The target was a four-helix bundle protein from Pseudanabaena.

Target sequence: MSRDFITKYQELRVYQLAFEAAMSLRELEYELPEREKTLLAEPMLLAARLVFIHVAAAWHKRYAYRAFITGISEAAAQAAKAQSWIEFAVTCGYFDAEKGQEIYRQYDEIITALGRMSENASAWLVRGK

Starting binder sequence: MDEAAFDAFKDSVIDAINDAMVDGPTPENRRALRSSLARLRRMPSSPEVRRAISQVERFLRAA

In silico complex, binder last:
């Protein structure tokens, strides 16, 4: 793998945070009852994973300003979905509240970073059309 | 530059770029990017170094 200066989405701090949050949430999956697999576990884990997937895709579109902003917005939306599912699972008593709240807070940090990246995009992106 | 020193410098450039993306062109972020640029320009030319220079210059030029 090349040792390039931040030419890969894996070097983005927000990607790393989203990947780690998704891994943490994956470790909690076994705490959910089987009946919740399809309607809660699957959509929750999918939303969590789509955060870093949308960040990665947006990075490859970064020279097209609107495409980048749209991708970052999609990543933030997925993070909000993951948060909503975590809140639901905690409220139902499925997750340990402390563990669930920590991952919820991690997604708050991710959403904040994505929003700030979007706000600052015009200052540092290659001009789009 | 030895391998450890190069890796530390590379990490500092990556950190400066990440900070600029999230916090914007603050005076602090601009200073970090200018420092990184000065060091990059003193390094032996390579495709990797040239790409890094271009990336840092974009951030500094943009605002």

All structures and changes in binding described here were predicted by computation, and none was measured experimentally.

## Variant 1: F59H

In the starting design, the first parent, F59 of binder helix 3 rested against target W124. For the F59H variant, the predicted affinity improved greatly, and it became the parent. H59 touched both target A123 and W124, and the binder shifted. Binder I14, I17 and M21 gained contacts with target F5, W124 and V14, respectively, while F9, K10 and V22 each lost one. The smaller, more polar ring may have let the binder settle more favorably.

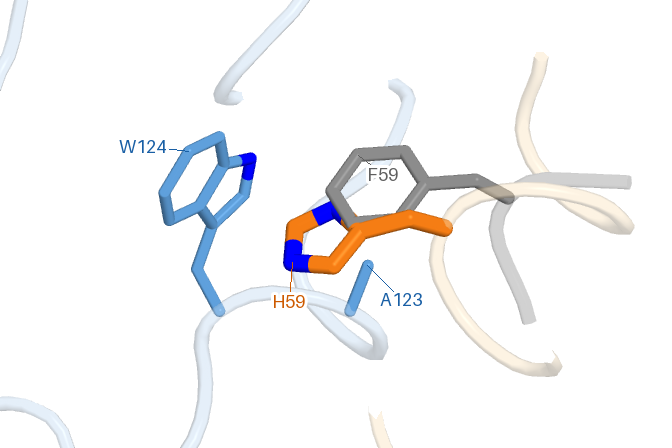
F59H near target A123 and W124, with the old binder laid onto the new pose (old side chain gray, new one orange, target residues blue). These views use one predicted model apiece and draw its polar contacts as dashes; the discussion ignores those that don't recur across predictions.

## Variant 2: I14F

I14 of binder helix 1 lay against target F5 and I6. The predicted outcome of I14F was a large loss of affinity, and the parent was kept. No reliable binding position emerged. Phenylalanine is also hydrophobic, so the likelier problem was fitting its bulky ring where isoleucine had been.

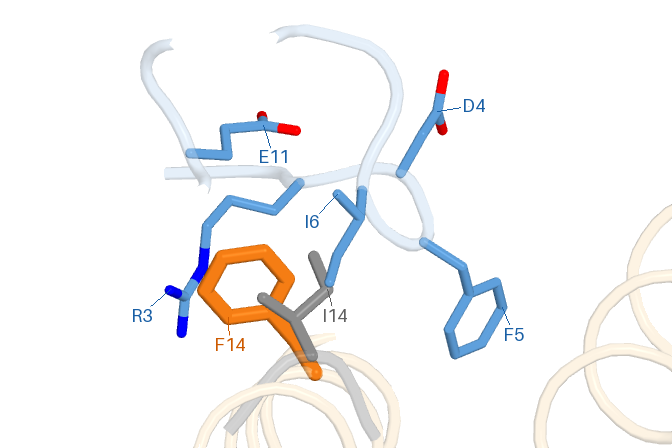
I14F with target R3, D4, F5, I6 and E11.

## Variant 3: P47E

P47 of binder helix 3 had no consistent contact with the target. The binder with P47E was predicted to bind far more weakly than the parent and was set aside. It could not be placed on the target with confidence, a result the contacts did not explain.

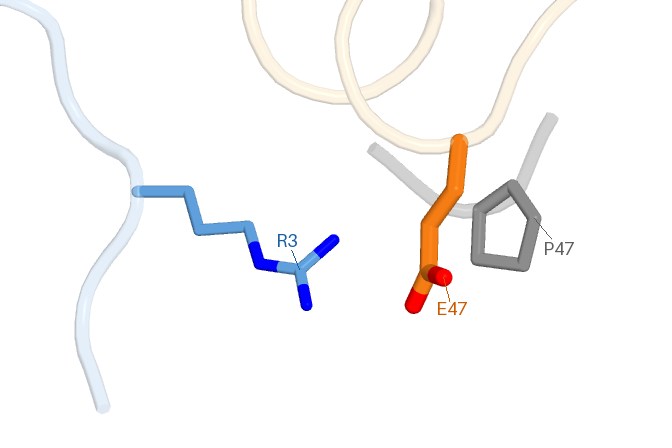
P47E with target R3.

## Variant 4: V22K, G24T, A52F, H59V

Binder V22, in helix 1, touched target R13, L17 and E109, and its backbone hydrogen-bonded to R116. Binder G24, in a loop, grazed target R116, while A52 met target F5 and H59 met A123 and W124. The predicted effect of these changes on binding was strongly unfavorable, and the parent stood. The binding mode became uncertain. Lysine near the target's arginines, crowding at F5 or loss of the histidine ring could each have contributed.

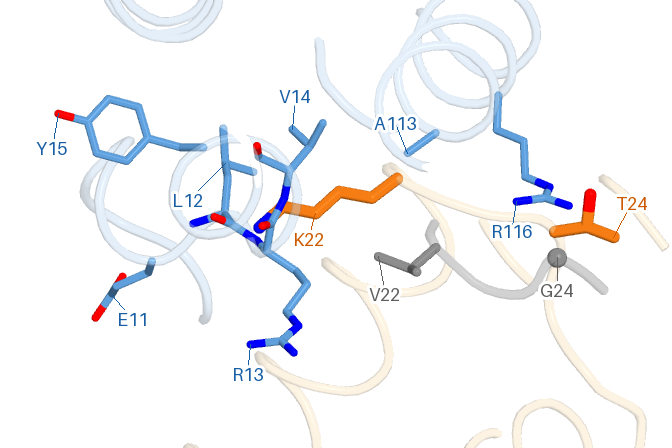
V22K and G24T, laid onto the parent's pose, with target E11, L12, R13, V14, Y15, A113 and R116.

## Variant 5: K10R, M21N, D23E

All three changes were in binder helix 1. K10 touched target F5, and D23 sat near the like-charged target E109. M21 contacted target R13, V14, A113, M117 and W124, with its backbone hydrogen-bonded to R116. Together, the changes strengthened the predicted interaction, and all were carried forward.

R10 still touched target F5, and added a hydrogen bond to its backbone and a salt bridge with E11. N21 retained only the R116 bond and the W124 contact, and E23 brushed R116. Binder N18 also reached target L12, and H59 bonded to the A123 backbone. New polar bonds and relief of repulsion may have outweighed the lost methionine contacts, although no change was tested alone.

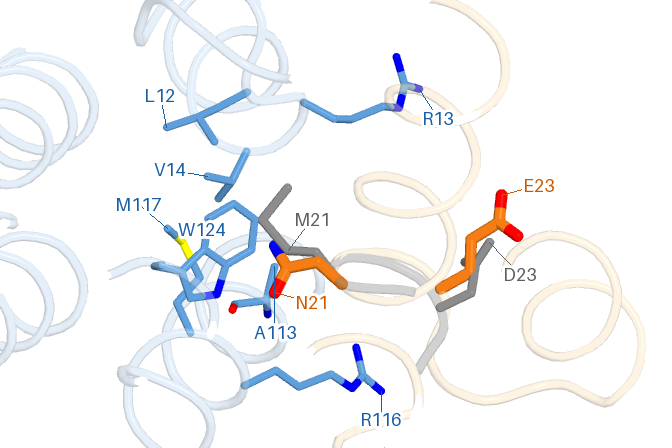
M21N and D23E with target L12, R13, V14, A113, R116, M117 and W124.

## Variant 6: I14V, I17E, E48K

In binder helix 1, I14 contacted target F5 and I6, and I17 contacted W124. E48 of helix 3 lay against target R3. The variant's predicted affinity sank far below the parent's, and it was dropped. No convincing complex was obtained. Plausible causes included the shorter side chain at 14, a carboxylate against tryptophan and a positive charge beside arginine.

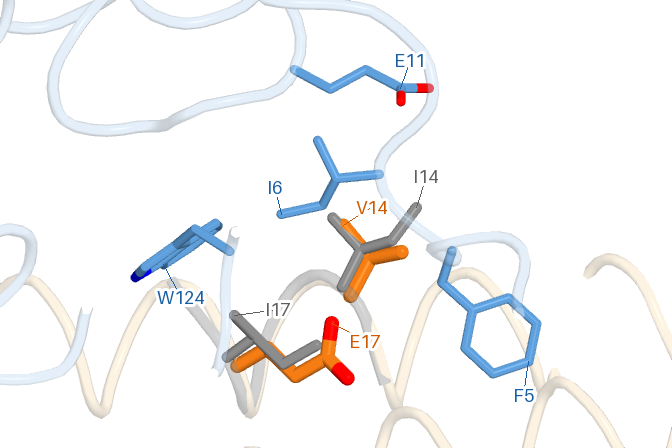
I14V and I17E with target F5, I6, E11 and W124.

## Variant 7: I17V, V22T, R51Q

Binder I17 leaned on target W124, and V22 sat against R13, L17 and E109, its backbone bonded to R116. R51 of binder helix 3 was close to the like-charged target R3. For this variant, the computed affinity declined sharply, so the parent remained. The binder's position was unresolved. Trimming I17 and making V22 polar may have cost more than removing the repulsion could repay.

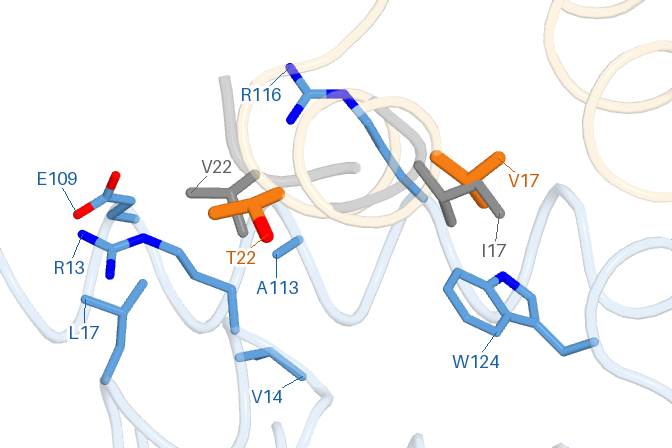
V22T and I17V, laid onto the parent's pose, with target R13, V14, L17, E109, A113, R116 and W124.

## Variant 8: F9L, R51P, R58I, A62E

F9 of binder helix 1 only grazed target F5. In helix 3, R51 lay near target R3, R58 touched A123 and A62 touched N120. The predicted outcome was a loss of affinity, and the changes were discarded.

L9 and P51 made no lasting target contact, I58 still met A123, and binder N18 lost target L12. E62 stayed against target N120 and added hydrogen bonds to N120 and S122. Proline may have disturbed helix 3 enough to offset those bonds, but its effect was not isolated.

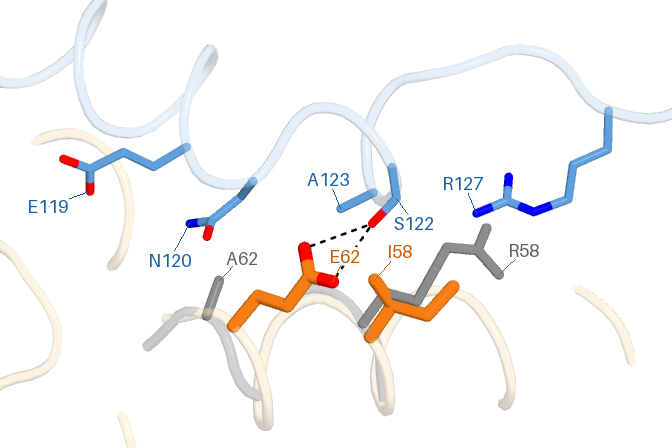
A62E and R58I with target E119, N120, S122, A123 and R127.

## Variant 9: D7Q, P47E, R51L, A52G

Binder D7, in helix 1, and P47 had no regular target partner. R51 was near target R3, and A52 rested on F5. The binder with these changes was predicted to outbind the parent and replaced it.

Q7 and E47 still had no stable contacts, L51 lay against target R3, and G52 only skimmed F5. Binder F6 gained contact with target F5 as V56 lost it, and R58 hydrogen-bonded to the A123 backbone. Exchanging repulsion for nonpolar contact at 51 may have helped, though the credit could not be divided. P47E, costly alone in variant 3, was tolerated in this background.

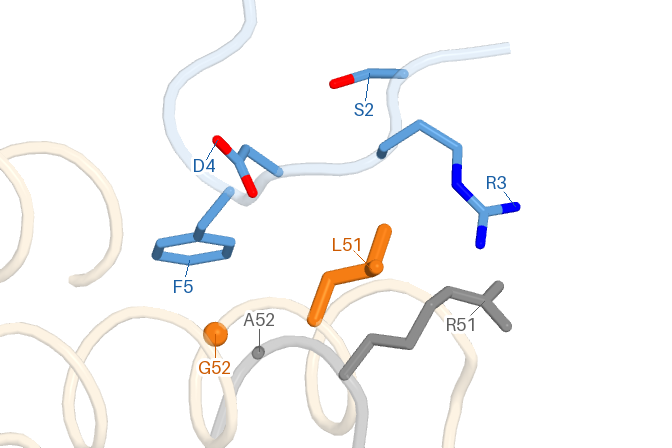
R51L and A52G with target S2, R3, D4 and F5, with the old binder laid onto the new pose.

## Variant 10: V13K, G24T, A62L

V13 of binder helix 1 sat against target F5, G24 lightly touched R116, and A62 met N120. The predicted effect on binding was highly unfavorable, and the parent was retained. No dependable arrangement of the two chains was found. A long, charged lysine may have suited the hydrophobic contact with F5 poorly, but either other change could have been responsible.

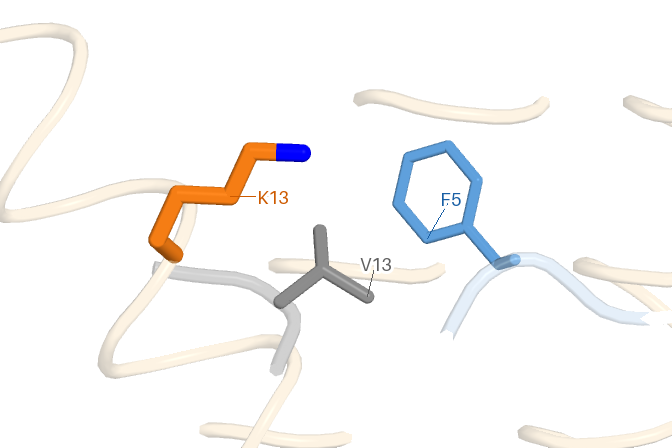
V13K, laid onto the parent's pose, with target F5.

## Variant 11: V13I, E48Y, L51I

Binder V13 contacted target F5, E48 grazed the same ring, and L51 lay along R3. These changes weakened the predicted interaction and were not kept.

I13 and Y48 both rested on target F5, but I51 scarcely reached R3. Binder N21 gained a hydrogen bond to the target A113 backbone. However, binder F6 lost target F5, I17 lost I6, and R58 lost its bond to A123. Extra bulk around F5 may have nudged the helices out of their best fit.

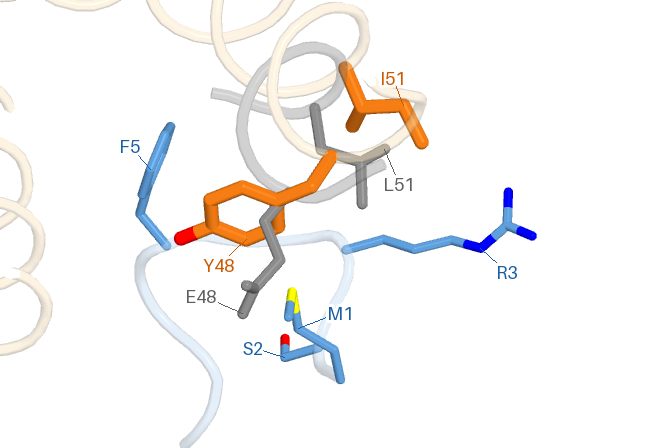
E48Y and L51I with target M1, S2, R3 and F5, with the old binder laid onto the new pose.

## Variant 12: Q55A

Q55 of binder helix 3 touched target F5 and hydrogen-bonded to its backbone. The Q55A variant's predicted affinity rose above the parent's, and it became the new parent. A55 only brushed target D4 and F5, but binder E48 and L51 now sat against F5, while F6 lost that contact. The smaller side chain probably let helix 3 fit better around the ring, outweighing the lost hydrogen bond.

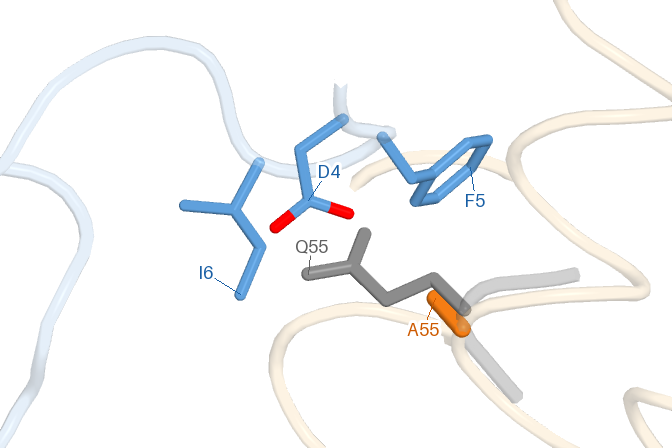
Q55A with target D4, F5 and I6.

## Variant 13: N18H

N18 of binder helix 1 hydrogen-bonded to the backbone of target E11 and R13 and touched L12 and R13. For the N18H variant, the predicted affinity declined steeply, and the parent was kept. H18 still touched both residues but made neither hydrogen bond. Binder I14, I17 and V22 also lost target E11, I6 and L17, respectively. The asparagine amide apparently anchored this part of the helix with a geometry that histidine could not match.

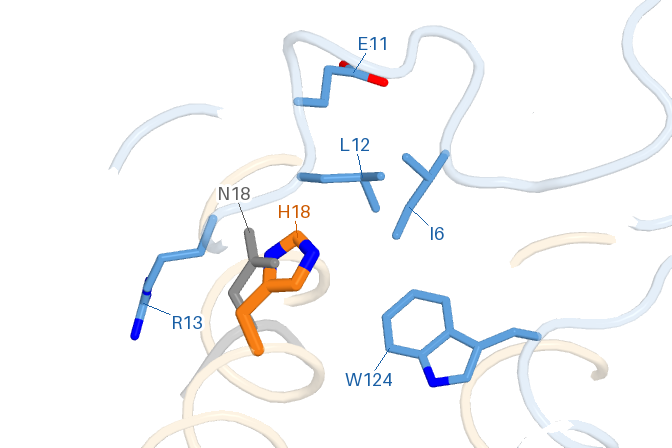
N18H with target I6, E11, L12, R13 and W124.

## Variant 14: M1D, N21L, H59L

Binder M1, at the chain's start, had no persistent target contact. N21 touched target W124 and bonded to R116 through its own backbone, while H59 lay against A123 and W124. The predicted outcome was a large loss of affinity, and the variant was rejected.

D1 likewise had no steady partner. L21 kept the interactions of N21 and added contacts with target R116 and M117, but L59 touched only N120. The binder moved, separating its I14 from target F5 and its L51 from D4 and F5. Losing the histidine's fit may have caused the shift, although N21L could also have contributed.

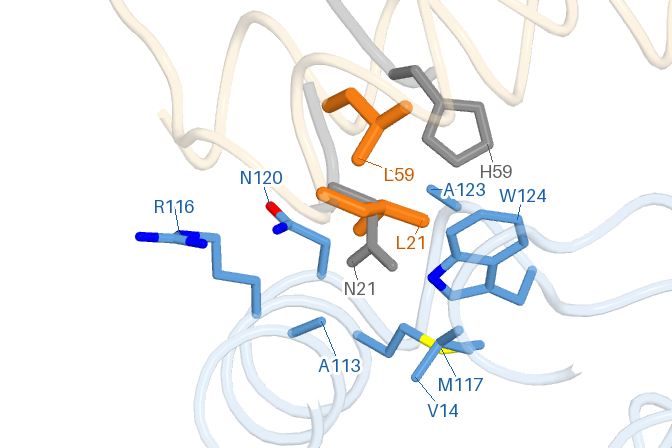
N21L and H59L with target V14, A113, R116, M117, N120, A123 and W124.

## Variant 15: R10I

Binder R10 lay against target F5, hydrogen-bonded to its backbone and formed a salt bridge with E11. The binder with R10I was predicted to fall far short of the parent and was not adopted. It had no well-defined position on the target. Isoleucine can make neither polar interaction, which suggested that hydrophobic contact alone was insufficient here.

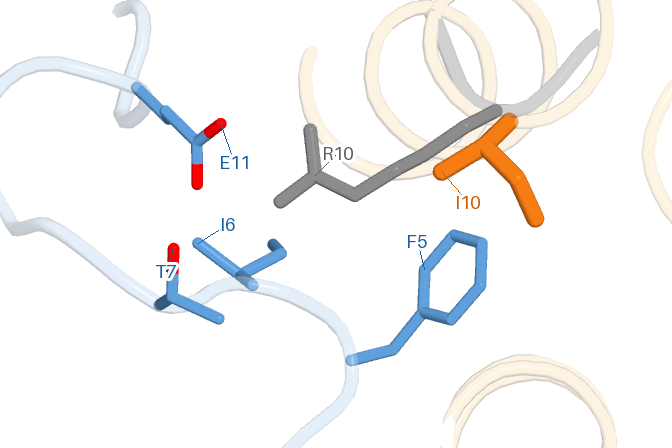
R10I, laid onto the parent's pose, with target F5, I6, T7 and E11.

## Variant 16: E48M

Binder E48 rested against target F5. The predicted effect of E48M on binding was about neutral, and the parent stayed in place. M48 made the same contact, suggesting that it depended more on the side chain's flexible carbon stem than on its charge.

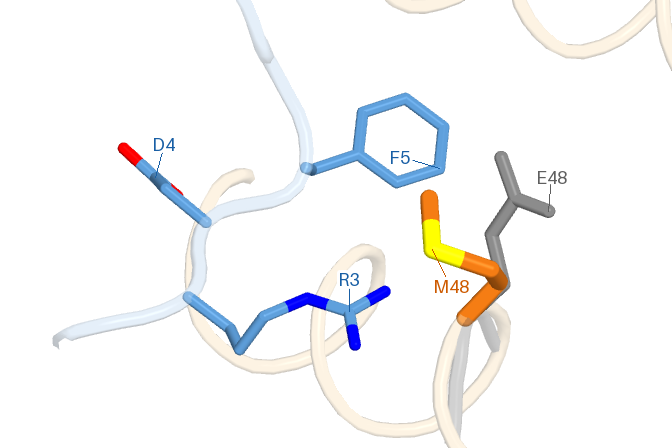
E48M with target R3, D4 and F5.

## Final design

Variant 12 was the best design overall and was predicted to bind far better than the start, with a confidently modelled interface. It carried D7Q, K10R, M21N, D23E, P47E, R51L, A52G, Q55A and F59H.

Final binder sequence: MDEAAFQAFRDSVIDAINDANVEGPTPENRRALRSSLARLRRMPSSEEVRLGISAVERHLRAA

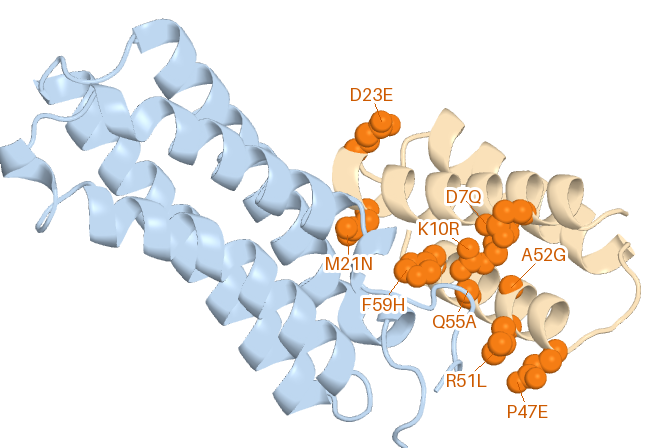
The final complex, with the target pale blue, the binder pale orange and the side chains that differ from the start shown as orange spheres.

## What the predictions favored

On binder helix 1, the predictions favored two polar anchors: arginine at 10, engaging target E11 and the F5 backbone, and asparagine at 18, bonding to the backbone of E11 and R13. Around them, they favored the aliphatic V13, I14 and I17 against target F5, I6 and W124, and V22 against R13, L17 and E109. The backbone at binder 21 and 22 bonded to target R116, and a large hydrophobic side chain was not required at 21.

On helix 3, they favored histidine at 59 against target A123 and W124, and alanine at 55, leaving room near F5. The best design also had L51 against target R3, D4 and F5, glycine at 52, R58 bonded to target D4 and A123, and A62 against N120, though these were not tested singly. Position 48 accepted glutamate or methionine.

The clearest things to avoid were phenylalanine at 14 and loss of the polar bonds at 10 or 18. Combined changes also argued, less firmly, against charges at 13, 17 or 22, added bulk around target F5, proline at 51 and aliphatic replacements for H59.